The binder covers a largely hydrophobic patch of helices, strands and loops on a SnoaL-like domain-containing protein from Betaproteobacteria. It is a helical minibinder of 64 residues.

Target: MSTQQSNAESHQSAVQRMVDFFEHITPDTVAELSRIYAVDARFKDPFNDVIGLPDIQRIFSHMFVALDQPRFVVLERVVQGPQCFLTWEFRFRFNRFSPDTEQVILGATHVAFNEAGLVTLHRDYWDAAEELYEKLPVVGGVMRWLKKRANS

Starting design: SKANEDFVDFLMKHLYFSPEARAVLKQLKKVGGFNMFELIGAVVSAKSEEDLVRALREILEDAQ

At the start, binder helix 1 lies against target F47, helix 3 reaches from target H62 to F94 and F97, and helix 4 meets target R96 and F97. Every structure and every effect on binding described here comes from computation, not from experiment.

## Trial 1: E38I

Binder E38, in helix 3, rests against target A66 and forms a salt bridge with target R96. Note on E38I: predicted binding goes down. The variant cannot be placed reliably on the target, but isoleucine has no charge to pair with R96, which is the likely cost. The starting design remains the running best.

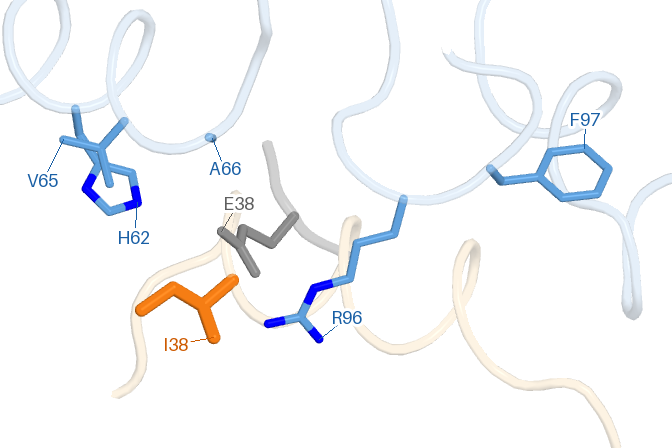
E38I, with the old side chain in gray, the new one in orange, and target H62, V65, A66, R96 and F97 in blue. In every panel, a dashed line is a polar contact in that particular model; some don't hold up in repeat predictions, and the text doesn't count them.

## Trial 2: D6R

Binder D6, in helix 1, makes no consistent contact with the target. As a variant of the running best, D6R is predicted to be a stronger binder. The arginine hydrogen-bonds to the backbone of target F47, probably because it offers both reach and donor groups that aspartate lacks. D6R is carried forward.

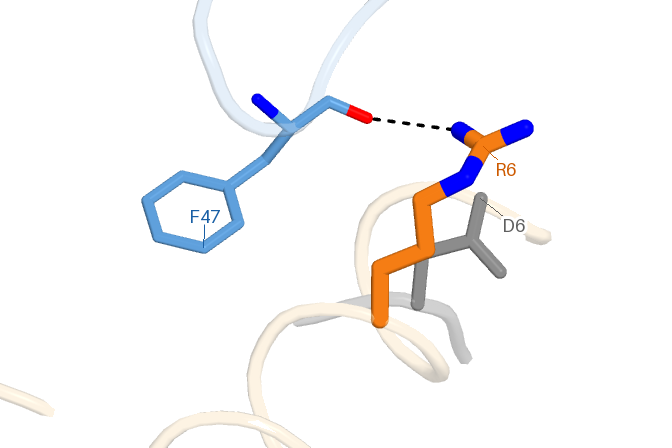
D6R beside target F47.

## Trial 3: A46E

Binder A46 sits in the loop after helix 3, without a stable partner on the target. The change is A46E, and the computed verdict is strongly destabilizing for binding. No dependable pose emerges, so the contacts do not explain the loss. The running best keeps A46.

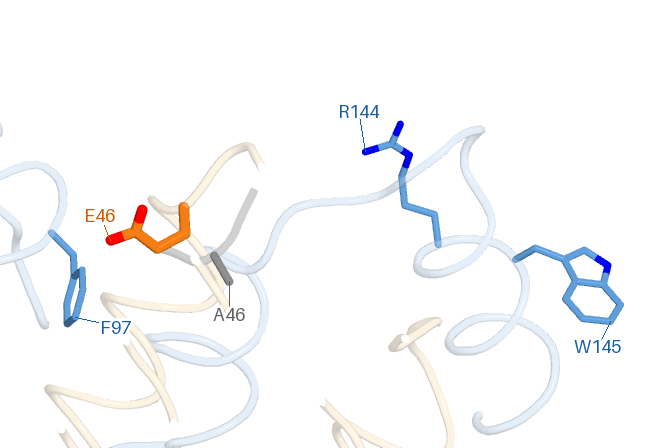
A46E with target F97, R144 and W145.

## Trial 4: R6Y

Binder R6, in helix 1, donates a hydrogen bond to the backbone of target F47. Our model suggests that R6Y greatly hinders recognition of the target. The variant's placement is uncertain. Since arginine outperforms both aspartate and tyrosine, the site seems to favor a long, flexible, positively charged donor over bulk alone. R6 stays.

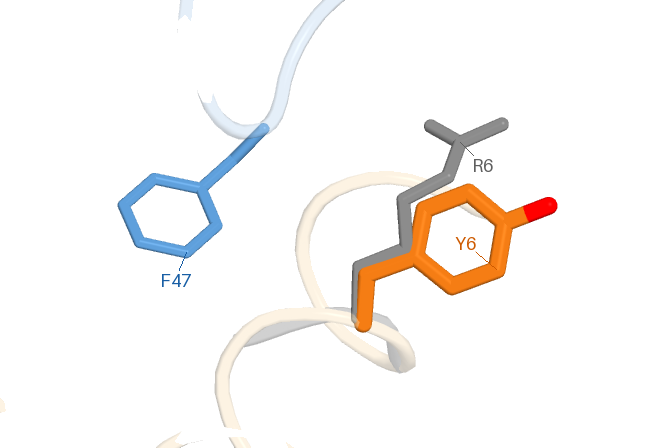
R6Y near target F47, with the variant laid onto the earlier design's pose.

## Trial 5: K47I

Binder K47, in the loop between helices 3 and 4, has no lasting contact with the target. The K47I variant is one to drop, as it is predicted to bind far worse. There is no trustworthy pose to show why, though a hydrophobic, beta-branched residue may suit this loop poorly.

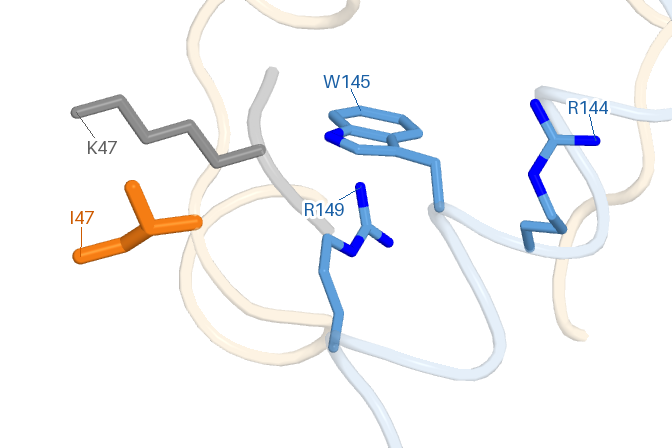
K47I with target R144, W145 and R149.

## Trial 6: M36A

Binder M36, in helix 3, leans on target F47. The M36A mutation compromises predicted affinity for the target. Alanine makes no regular contact there, presumably because its methyl group cannot reach the ring. The running best retains M36.

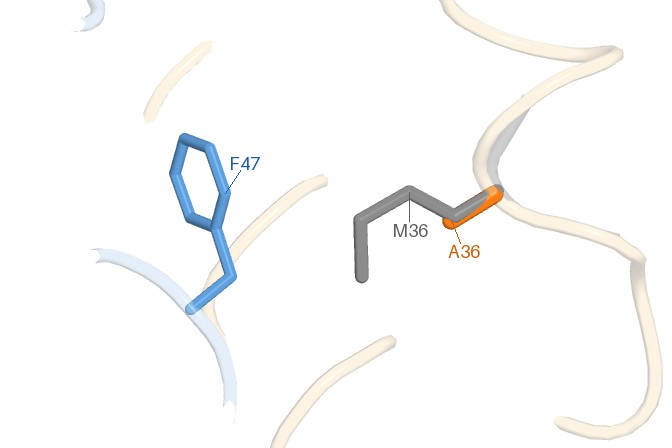
M36A beside target F47.

## Trial 7: F7L

Binder F7, in helix 1, also lies against target F47. Note on F7L: modelled binding goes up. Leucine touches the same residue, so the contacts alone do not account for the gain. A smaller aliphatic side chain may simply fit the ring more comfortably. F7L joins D6R in the running best.

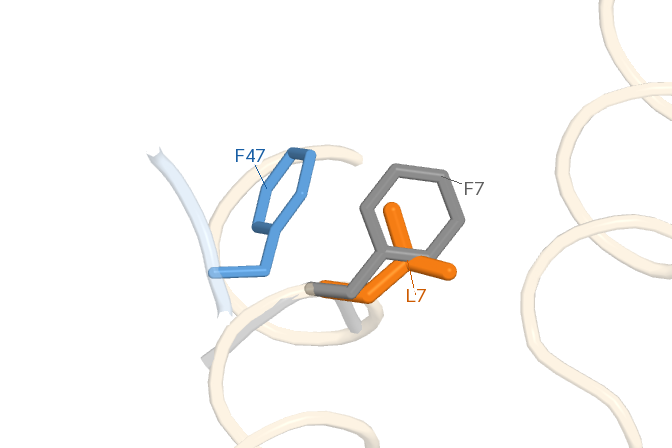
F7L beside target F47.

## Trial 8: S48W

Binder S48, in the loop just before helix 4, only grazes target V139. Compared with the running best, S48W is expected to be a much weaker binder. Its binding mode is unresolved. Tryptophan may be too bulky here, or serine may help to start the helix, but both ideas are conjecture. S48 stays.

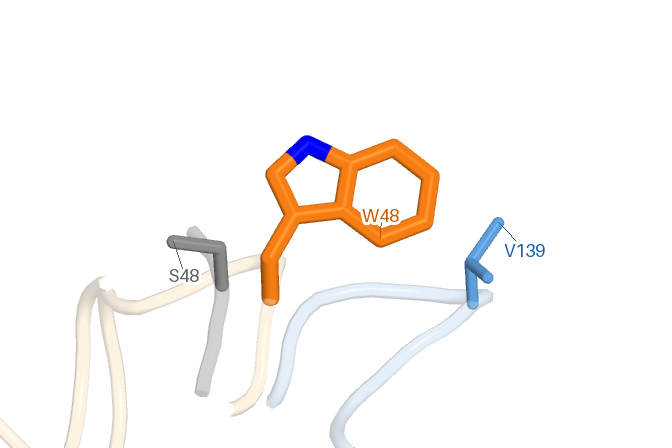
S48W with target V139.

## Trial 9: L15V

Binder L15, in the loop after helix 1, contacts target L132, L136 and R144. For the change L15V, the computed verdict is roughly neutral for binding. Valine keeps L136 but leaves L132 and R144. Elsewhere, binder L11 loses target L132, while binder S45 gains a hydrogen bond to the backbone of target F97. These changes may offset one another. The running best keeps L15.

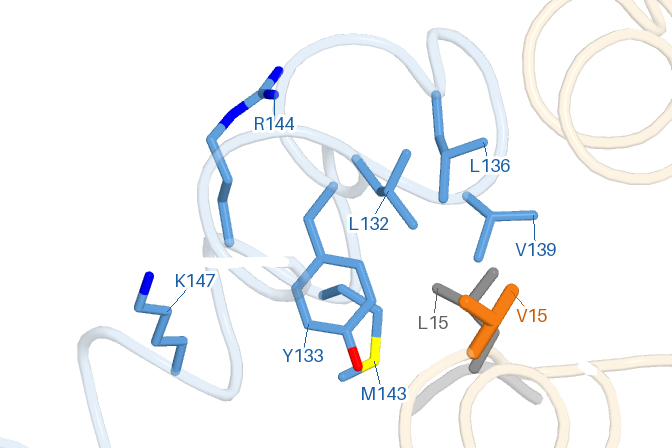
L15V among target residues including L132, Y133, L136 and R144.

## Trial 10: E38D

Binder E38, in helix 3, still presses against target A66 and R96 and forms a salt bridge with the latter. Our model suggests that E38D enhances recognition of the target. Aspartate gives up the packing but preserves the salt bridge. Together with E38I, this implies that charge matters more than nonpolar contact here, and the shorter acid may hold that charge with less loss of flexibility. E38D is carried forward.

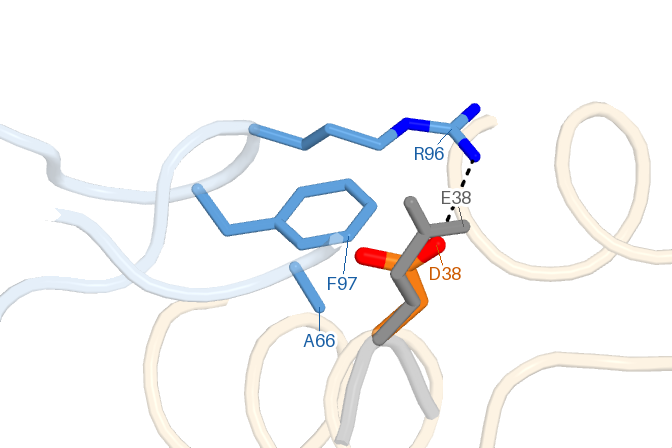
E38D with target A66, R96 and F97.

## Trial 11: A55Q

Binder A55, in helix 4, sits against target F97. The A55Q variant is dropped: it binds worse in the model. Glutamine still meets F97, but the hydrogen bond from the backbone of binder H14 to target Y133 disappears. A longer, polar side chain in a snug spot may nudge the binder enough to disturb that distant contact.

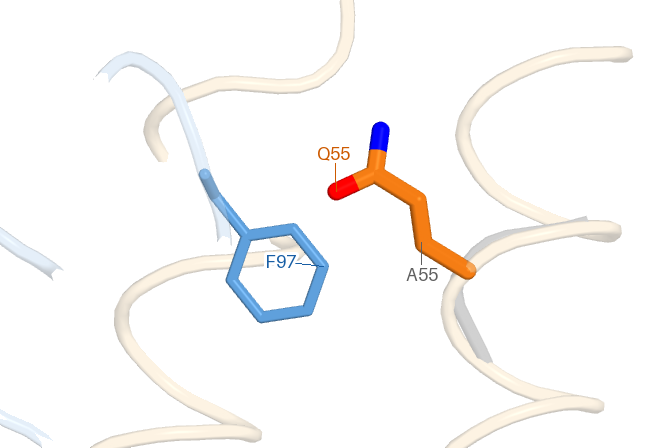
A55Q beside target F97.

## Trial 12: F10R

Binder F10, in helix 1, nestles among target F47, A128, A129 and L132. The F10R mutation lowers predicted affinity. Arginine trades that packing for a hydrogen bond to the backbone of target P46, and the binder shifts. Binder I40 now reaches target F47, but binder A3 leaves target F47 and N48, and binder R6 loses its hydrogen bond. The new polar bond apparently cannot replace a ring that fills this hydrophobic site. F10 stays.

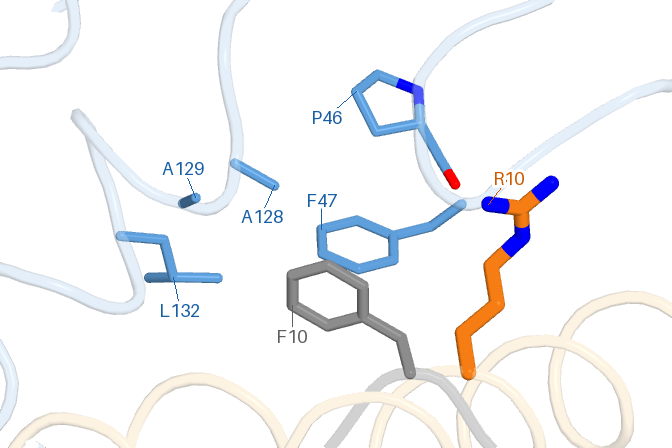
F10R with target P46, F47, A128, A129 and L132.

## Trial 13: I59D

Binder I59, in helix 4, makes nonpolar contact with target F97. Note on I59D: predicted binding falls sharply. The model finds no convincing placement. Burying a carboxylate against a phenyl ring would be costly, and the binder's own helix packing may suffer too. I59 is retained.

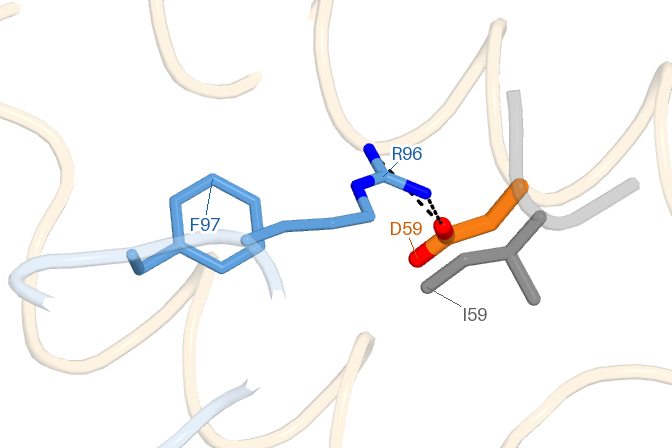
I59D with target R96 and F97.

## Trial 14: E58V

Binder E58, in helix 4, forms a salt bridge with target R96. As a variant of the running best, E58V is predicted to bind about equally well. Valine merely brushes R96, and binder L15 loses contact with target L136. This salt bridge looks dispensable, perhaps because binder D38 and D62 also pair with R96. The running best keeps E58.

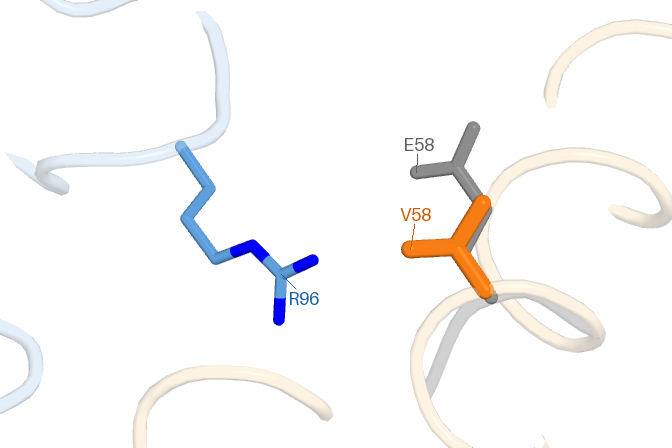
E58V beside target R96.

## Trial 15: F37W

Binder F37, in helix 3, lies against target H62, M63, A66 and L67. The change is F37W, and the computed verdict is stabilizing for binding. Tryptophan keeps L67 and exchanges the other partners for target strand residues F90, F92 and I105, while binder L15 loses target L136. The larger ring probably reaches deeper into a hydrophobic pocket. F37W is carried forward.

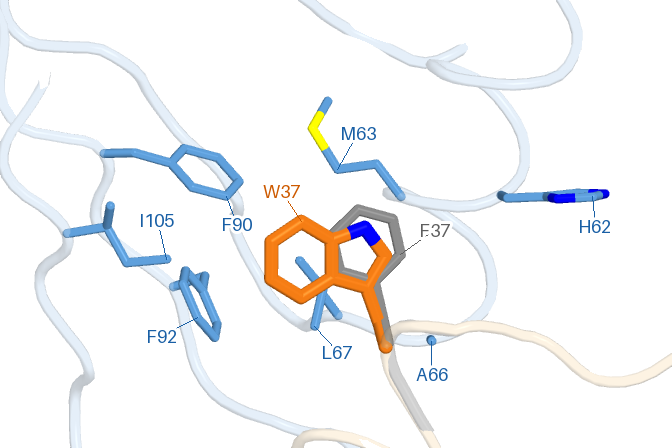
F37W with target H62, M63, A66, L67, F90, F92 and I105.

## Trial 16: V44A

Binder V44, in helix 3, touches target F94 and K135. The V44A mutation severely compromises predicted affinity. Alanine still meets F94 but no longer reaches K135. Removing valine's branches likely leaves a gap between the proteins. V44 stays.

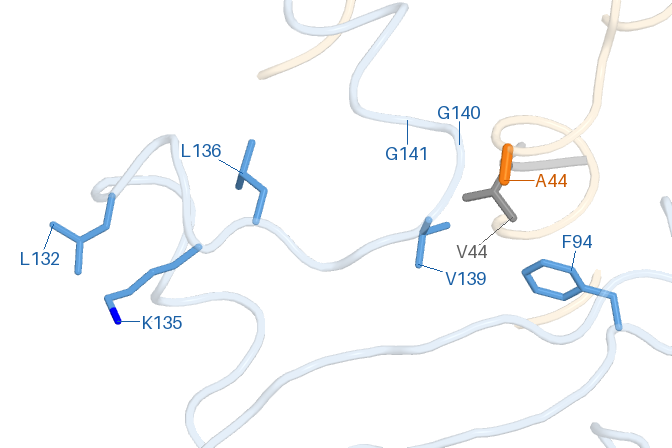
V44A among target residues including F94, L132, K135 and L136.

## Trial 17: G41S

Binder G41, in helix 3, makes only glancing contact with target F94 and F97. Our model suggests that G41S strongly hinders recognition of the target. Serine presses on both rings, and the surrounding contacts rearrange. Binder N35 gains contact with target A66, binder D38 packs against target R96, and binder S45 hydrogen-bonds to the backbone of target F97.

Meanwhile, binder A3 leaves target N48, binder N35 loses its bond to the backbone of target H62, and binder W37 loses target F90. Even a small side chain seems to act as a wedge here, unseating the tryptophan. G41 stays.

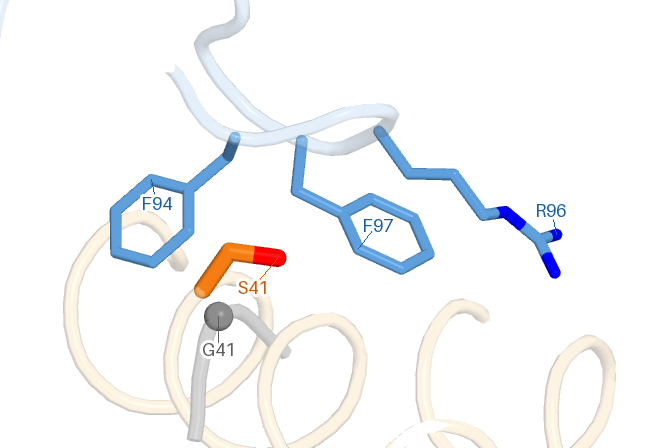
G41S with target F94, R96 and F97.

## The overall best

The best design is D6R/F7L/F37W/E38D, which is predicted to bind far better than the start and has a confidently modelled interface.

Final design: SKANERLVDFLMKHLYFSPEARAVLKQLKKVGGFNMWDLIGAVVSAKSEEDLVRALREILEDAQ

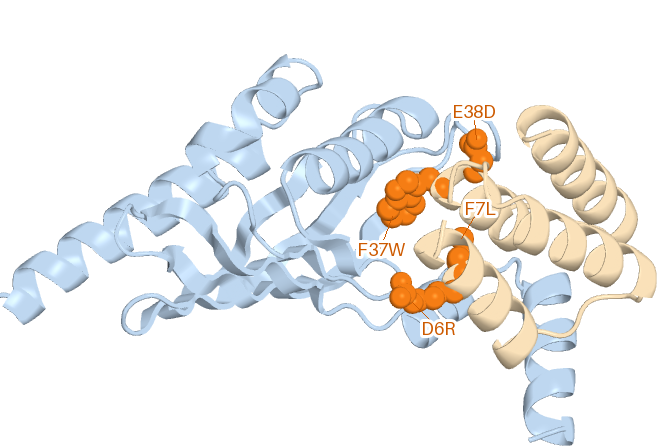
The whole final complex, with the target in pale blue, the binder in pale orange and the side chains that differ from the start as orange spheres.

## What this target wants from a binder

The predictions favor a closely fitted hydrophobic center. On binder helix 3, that means tryptophan at 37 for the pocket around target F90, F92 and I105, more bulk than alanine at 36 and 44, and glycine at 41 to leave room for target F94 and F97. Around target F47, they favor binder L7 and F10, with R6 donating a hydrogen bond to the backbone. Against target F97, the small A55 and nonpolar I59 of the binder do better than the polar replacements tried.

Target R96 is best met by an acid at binder position 38, preferably aspartate, whereas binder positions 58 and 15 each accept valine with little predicted change. The predictions argue against charge at binder positions 10 and 59, and against the acidic, branched and bulky replacements tried at loop positions 46, 47 and 48, respectively, even though that loop hardly contacts the target.